The starting design is a 119-residue nanobody set against a largely helical face of an antibiotic biosynthesis monooxygenase from Bacteroidota.

Target sequence: MNKKEIYVYAKWQVKVGKLNDVLQIMKEASQKSAEEKGNLFYKIHQSKTDENTLILFEGYENESAVESHRNSEHYKTLVLEQVLPLLENREVIVMNSLF

Starting nanobody: DVQLVESGGGLVQAGGSLRLSCAASGFKSSIDLMYWGRQAPGKGREWVSGIRVDDNKPYYADSVKGRFTISRDNAKNTLYLQMNNLKPEDTALYYCARIVLTLYDQEYWGQGTQVTVSS

The predicted pose of the binder on its target:
Amino acid sequence: MNKKEIYVYAKWQVKVGKLNDVLQIMKEASQKSAEEKGNLFYKIHQSKTDENTLILFEGYENESAVESHRNSEHYKTLVLEQVLPLLENREVIVMNSLF
Amino acid sequence: DVQLVESGGGLVQAGGSLRLSCAASGFKSSIDLMYWGRQAPGKGREWVSGIRVDDNKPYYADSVKGRFTISRDNAKNTLYLQMNNLKPEDTALYYCARIVLTLYDQEYWGQGTQVTVSS
Repeated sequence: MNKKEIYVYAKWQVKVGKLNDVLQIMKEASQKSAEEKGNLFYKIHQSKTDENTLILFEGYENESAVESHRNSEHYKTLVLEQVLPLLENREVIVMNSLF
Repeated sequence: DVQLVESGGGLVQAGGSLRLSCAASGFKSSIDLMYWGRQAPGKGREWVSGIRVDDNKPYYADSVKGRFTISRDNAKNTLYLQMNNLKPEDTALYYCARIVLTLYDQEYWGQGTQVTVSS
């Protein structure tokens, strides 16, 4: 079993009234993220109980792939510059696969 | 050791101006994001203004656009926020933050500097 794969959980609490703006931005950001060489998947989920809560679940081949994602122009320009100001809060957990 | 230290807050009358500073130390050279946030009593944290370190491109929340100007001094590793035409609703604890783009996308926060705008 290859244990160098890295998974990322992100919980985004979107400001009231900003959900559609975030989703429009993330259409491009998710597409570009999924096209990165070391990306395994990039999925965005909406909470069934709070429409303004988004959960991202991402997979990468290794730590270098995560760092490349974080330094990409699309991450910086779309996620950090455009999405971050529209959030009340975010939580990011970087994870190893155990089973 | 990593530190962010804010200064320049105080009491000012509506219509007045203040300039906040955030001195950063202990950070390694990297591509990262710096920004100002604020928190008023009884409210959640509000993002105010940010700047990308690599190209110095500024961006602002709509509530402060045209009144606040973010800038930084690379040599002093210091972030600034010039706040003009202050309003009572700008009253808050102002803090700076820095996101270091690594595997863990680490975010660092200062303790903040109080801005109080009287009518």

Every structure and binding effect described here is computed, not measured. Numbering is sequential along each chain and follows no antibody scheme. The binder's CDR1 loop rests on target L80 and L84, and its framework W47 lies on target P85. CDR2 meets the target's charged E73, K76 and E81, while CDR3 reaches across target E63, V66, R70, R90 and V94. This design is the first baseline.

The first variant combines Y35F in CDR1 with I99V in CDR3. Y35 rests on target L84, and I99 grazes target L80, L84 and R90. The prediction classifies the pair as affinity-reducing, so the baseline stands. No reliable pose emerges to show whether the lost hydroxyl or the lost methyl matters more.

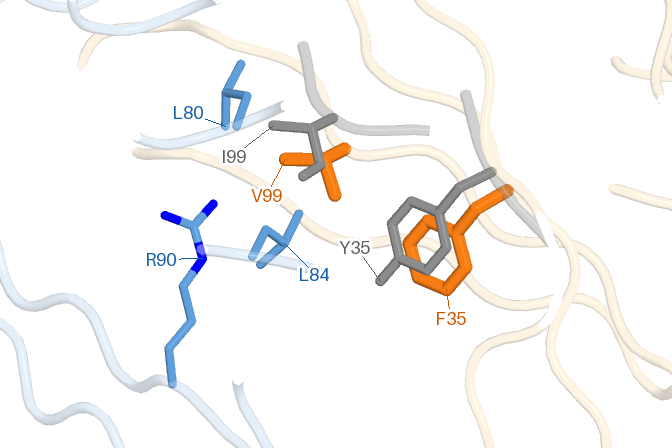
I99V and Y35F near target L80, L84 and R90, with old side chains gray, new ones orange and target residues blue. Each close-up shows one of several predicted models, with close polar atoms joined by dashes; only those that persist from model to model count as bonds in the text.

Next come L33F in CDR1 and R52F in CDR2. L33 touches target L80, while R52 forms salt bridges with target E73 and E81 but lies near the similarly charged K76. In summary, the predicted change is neutral, and neither substitution is kept. F33 reaches target L80 and L84, and F52 lies against target K76 and L80. Added nonpolar contact may offset the lost salt bridges.

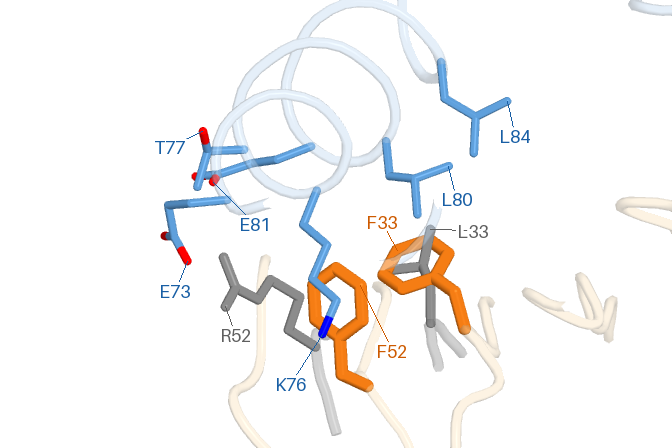
R52F and L33F among target E73, K76, L80, E81 and L84.

R52Y alone replaces the same arginine beside target E73, K76 and E81. With it, the binder is expected to bind more avidly, and the variant becomes the baseline. Y52 lies against target K76 and E81, hydrogen bonding to the K76 backbone and to E81, although binder D54 loses its salt bridge to that lysine. Tyrosine probably relieves the charge repulsion while supplying polar bonds that phenylalanine cannot make.

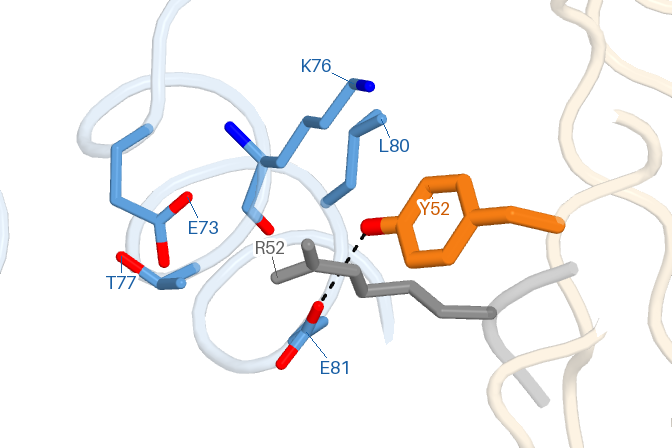
R52Y beside target E73, K76, L80 and E81.

Another variant carries I31K, N56L, L103V and Y104N. I31 in CDR1 brushes target N71, and N56 in CDR2 has no lasting partner. In CDR3, L103 covers target E63, V66 and V94, and Y104 also leans on V94. The computed classification is affinity-neutral, leaving the baseline unchanged. K31 and L56 gain no contacts, and both CDR3 positions loosen their hold on target V94, suggesting that this packing is dispensable.

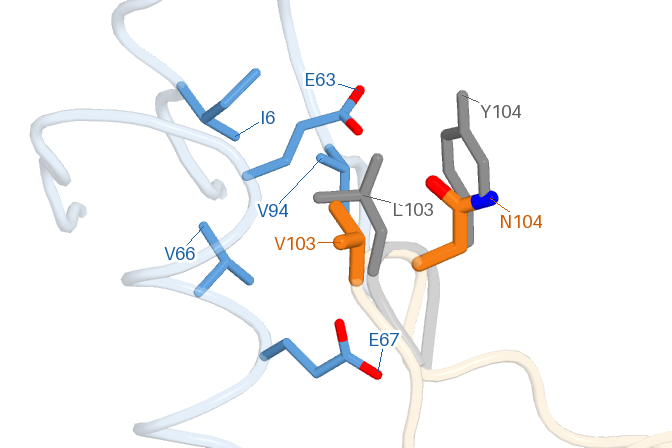
L103V and Y104N near target E63, V66 and V94.

I31K and L103V are then combined with T102S, at a CDR3 threonine that skims target E67 and R70. The predicted result is an improvement, and all three are carried forward. S102 gains a backbone hydrogen bond to target R70, while V103 keeps its own and still covers target E63 and V66. Smaller side chains may let the loop settle against the arginine, though no substitution is tested alone.

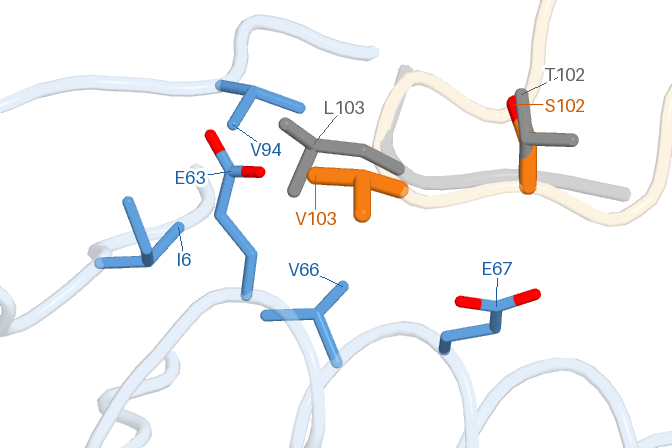
L103V and T102S near target E63, V66, E67 and V94.

The next set is N56L, P58A, S102T and Y104N. The two CDR2 residues have no stable target contact, S102 bonds through its backbone to target R70, and Y104 rests on target V94. With these substitutions, the binder is expected to bind much as before, so none is kept. T102 retains the backbone bond, which therefore does not require serine. N104 only grazes target V94, a loss perhaps balanced by gains elsewhere, including a salt bridge from binder K57 to target E81.

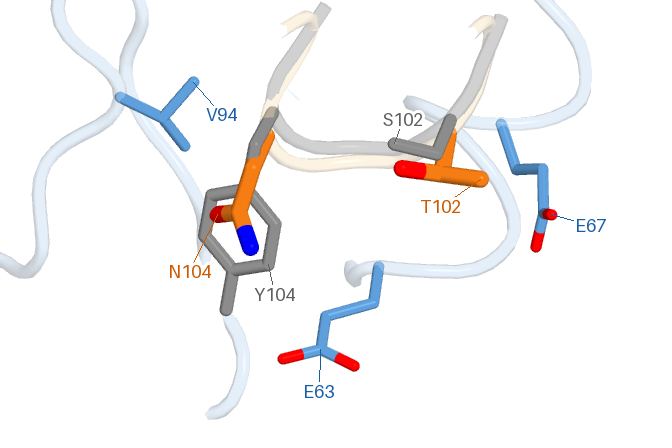
Y104N and S102T near target E63, E67 and V94.

L101F, Y104H and D105R all alter CDR3. L101 contacts target N71 and L80, Y104 contacts target V94, and D105 forms salt bridges with target R70 and R90 and a hydrogen bond with Y75. The prediction classifies the variant as strongly affinity-reducing, and it is dropped. Its placement is uncertain, but an arginine facing two target arginines is a plausible cause.

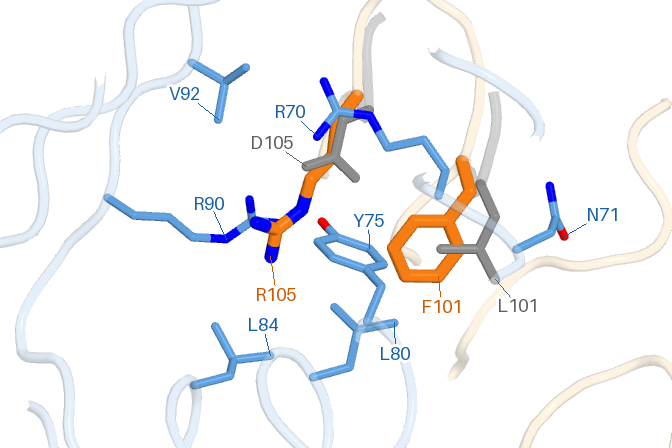
D105R and L101F laid onto the baseline's pose, near target R70, N71, Y75, L80 and R90.

I99M, S102N, V103K and Y104F change the same loop. I99 lies at the edge of target L80, L84 and R90, S102 and V103 bond to target R70, and V103 and Y104 together cover target E63, V66 and V94. Overall, this is a large predicted setback, and the baseline stays. Without a dependable pose, contacts cannot explain the loss.

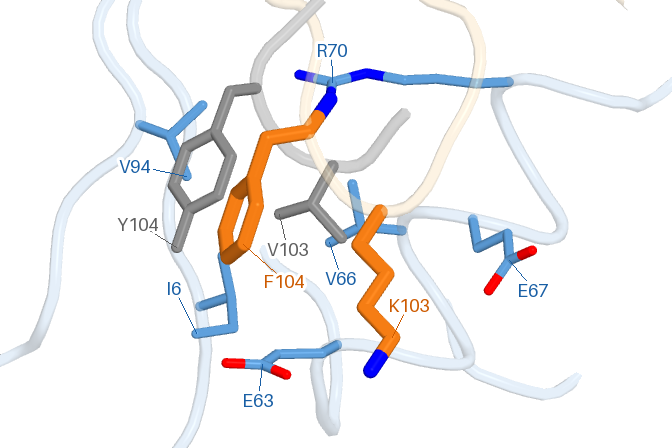
V103K and Y104F near target E63, V66, R70 and V94.

Y104G and D105G remove the ring on target V94 and the carboxylate between target R70 and R90. With both glycines, the binder is expected to bind far less avidly, and the pair is discarded. No trustworthy pose results. The loop may suffer from losing negative charge, from the flexibility of adjacent glycines, or from both.

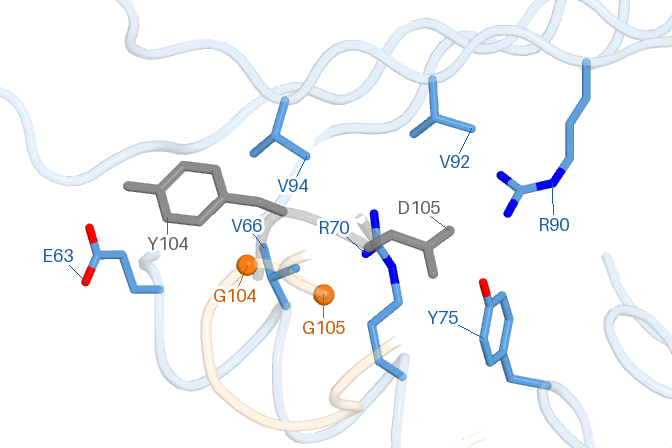
D105G and Y104G near target R70, Y75, R90 and V94.

D105G appears again with N56L, V100E and Y104E. N56 and V100 have no regular partners, while Y104 and D105 hold the contacts just described. The computed classification is affinity-enhancing, and this variant becomes the baseline. E100, E104 and G105 touch the region around target R70 only lightly. Binder I99 now settles on target L84, as L101 leaves target L80. The D105 salt bridges are thus replaceable, perhaps because the new glutamates keep the loop negative near the target's arginines.

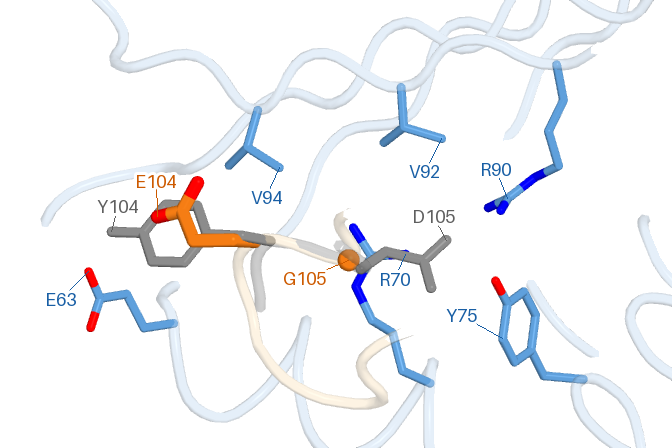
D105G and Y104E near target R70, R90, V92 and V94.

D32A changes a CDR1 residue with no persistent target contact, and S102T restores threonine where the backbone bonds to target R70. In sum, the pair is a predicted improvement and is retained. A32 makes no steady contact, T102 keeps the bond, and framework R45 loses a hydrogen bond to target N89. These contacts do not account for the gain.

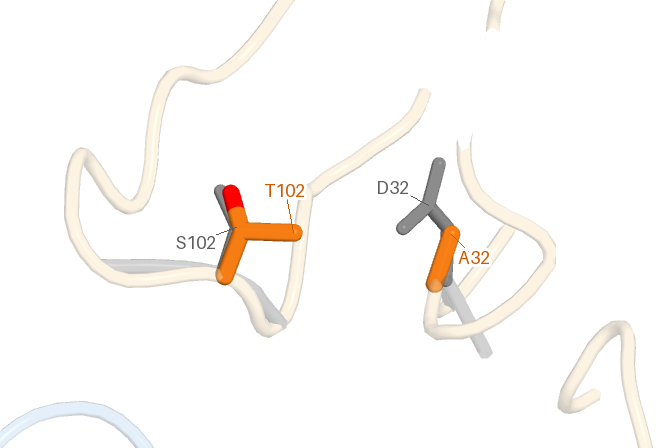
S102T and D32A, with no target residue close enough to be drawn.

K28T in CDR1 and P58A in CDR2 alter residues without stable partners, while E104D shortens an acid that skims target R70, V92 and V94. With all three, the binder may well bind more avidly, according to the prediction, and they join the baseline. T28 and A58 remain unengaged, and D104 keeps the same light contacts and charge, so the reason is unclear.

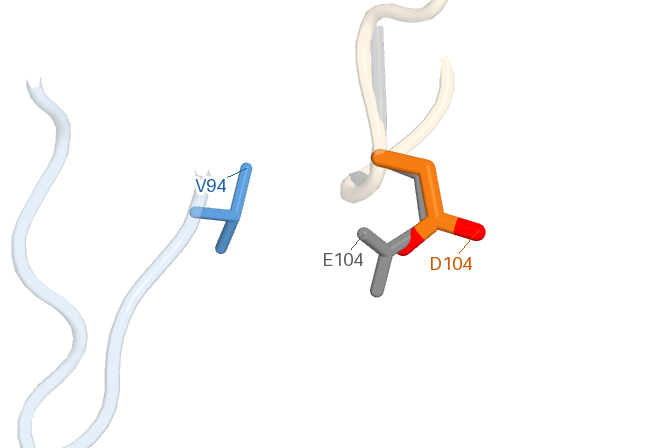
E104D beside target V94.

L33I, Y52G and G105Y span all three loops. L33 rests on target L80, Y52 engages target K76, L80 and E81, and G105 brushes target R70, R90 and V92. The variant is classified by prediction as strongly affinity-reducing and is set aside. It cannot be placed reliably. Removing the ring and hydroxyl of Y52 is a likely cost, and a bulky residue at 105 may also crowd the loop.

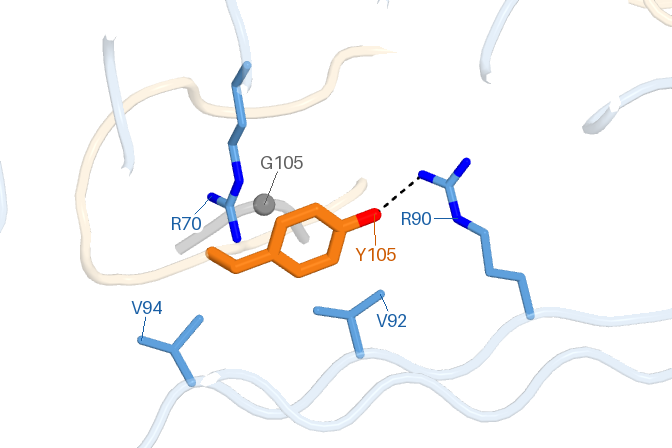
G105Y near target R70, R90, V92 and V94.

The next variant carries Y59A, E100D, L101F and D104G. Y59 in CDR2 lies on target E81, the L101 backbone bonds to target N71, and both acids graze target R70. The computed summary is a large setback, so the baseline holds. A59 and G104 lose touch with the target. F101 presses on target R70, K76 and L80, and G105 gains a backbone bond to that arginine, but Y52 no longer rests on target L80. The new contacts apparently fail to repay the lost packing and charge.

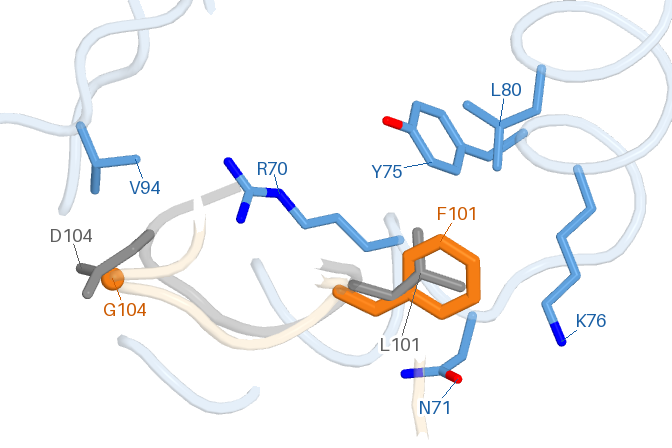
L101F and D104G near target R70, N71, K76, L80 and V94.

K31G, I99E, L101K and Q106R follow. K31 brushes target N71, I99 sits on target L84, L101 bonds to target N71, and Q106 in CDR3 bonds to the backbone of target V92. With this set, the binder is expected to bind far less avidly, and nothing is carried forward. No convincing pose is found. Charges at 99 and 101 may be poorly tolerated beside the target's leucines, which cannot replace the water that charged groups shed.

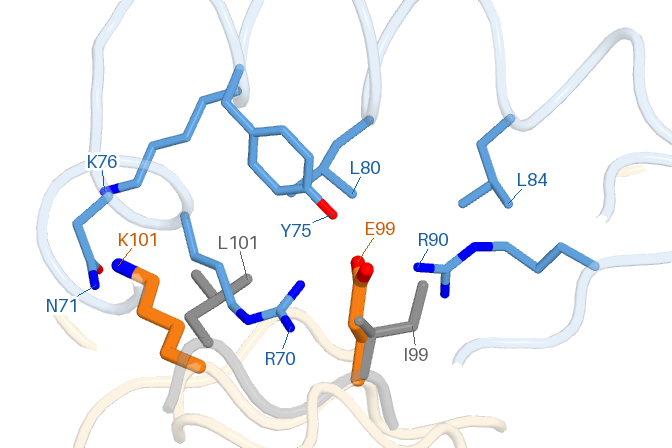
L101K and I99E laid onto the baseline's pose, near target R70, N71, L80, L84 and R90.

K31G is also paired with Y59P, replacing the lysine near target N71 and the tyrosine on target E81. The predicted classification is affinity-reducing, and the baseline remains. G31 loses its faint contact, while P59 still touches target E81. Proline may strain the local backbone or substitute poorly for the broad ring, although its effect is not isolated.

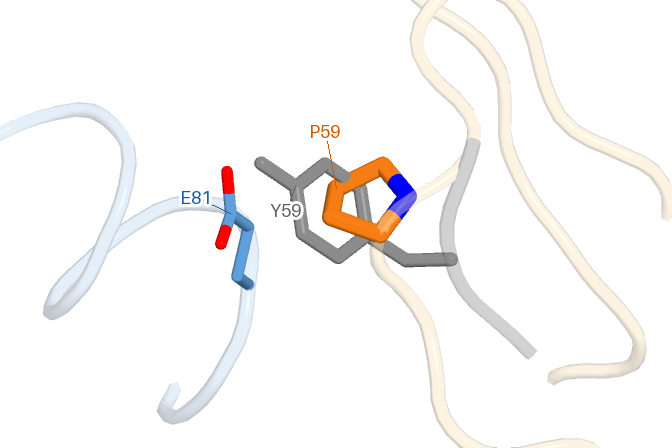
Y59P beside target E81.

L33M, Y52Q, Y59V and I99W replace residues that together cover target K76, L80, E81 and L84. Taken together, they are a large predicted setback and are not adopted. M33 only skims the target's leucines, Q52 lacks the tyrosine's hydrogen bonds, V59 stays on target E81, and W99 lies on target R90 and V92. Binder W47 replaces Y35 on target L84, and L101 and V103 lose their backbone bonds to target N71 and R70. Such scattered losses suggest that the whole interface shifts.

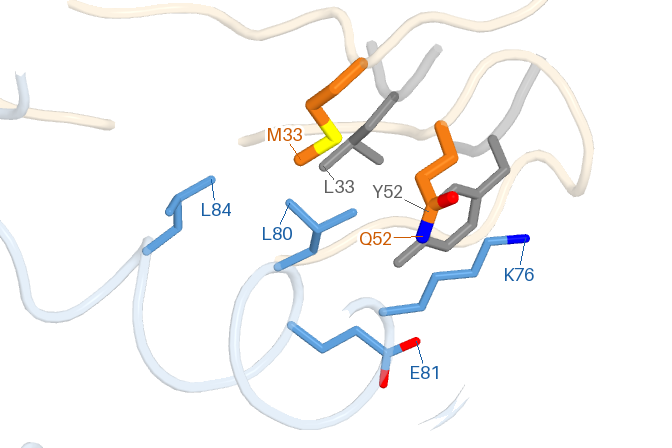
Y52Q and L33M near target K76, L80, E81 and L84.

The best design is therefore the baseline established by K28T, P58A and E104D. Relative to the start, it carries K28T, I31K, D32A, R52Y, N56L, P58A, V100E, L103V, Y104D and D105G. It is predicted to bind far better than the starting nanobody, and its interface is modelled with confidence.

Final sequence: DVQLVESGGGLVQAGGSLRLSCAASGFTSSKALMYWGRQAPGKGREWVSGIYVDDLKAYYADSVKGRFTISRDNAKNTLYLQMNNLKPEDTALYYCARIELTVDGQEYWGQGTQVTVSS

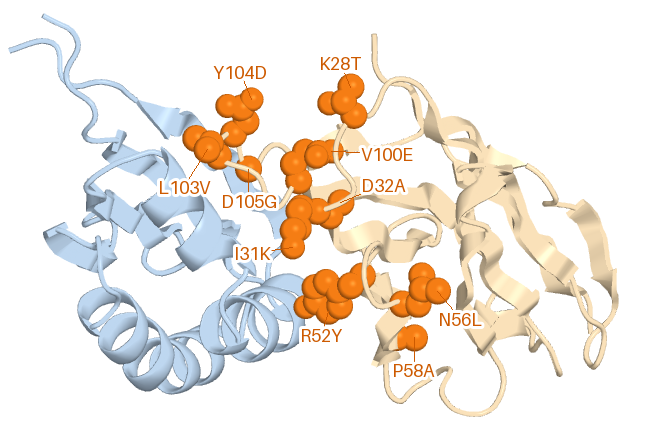
The whole final complex, with the target pale blue, the binder pale orange and side chains that differ from the start as orange spheres.

For this target, the predictions favor an uncharged, largely hydrophobic surface over the helical stretch from K76 to P85. Binder L33 covers target L80, Y35 and I99 cover target L84, W47 covers target P85, and Y59 lies on target E81. Tyrosine at binder position 52 has the clearest support, since it helps when introduced alone, combining ring packing with hydrogen bonds to target K76 and E81.

Around target R70 and R90, the predictions favor an acidic CDR3 with modest side chains. The backbone of binder residues 101 to 103 bonds to target N71 and R70, V103 covers target E63 and V66, Q106 bonds to target V92, and E107 forms a salt bridge with target R90. Binder position 102 accepts serine or threonine, 104 needs no ring, and 105 can be glycine when 100 and 104 are acidic. The features to avoid are inferred from combined substitutions and are less certain: added positive charge in CDR3, glycine at 104, charge at 99, extra bulk at 99, 101 or 105, and small or nonaromatic replacements for Y52 and Y59.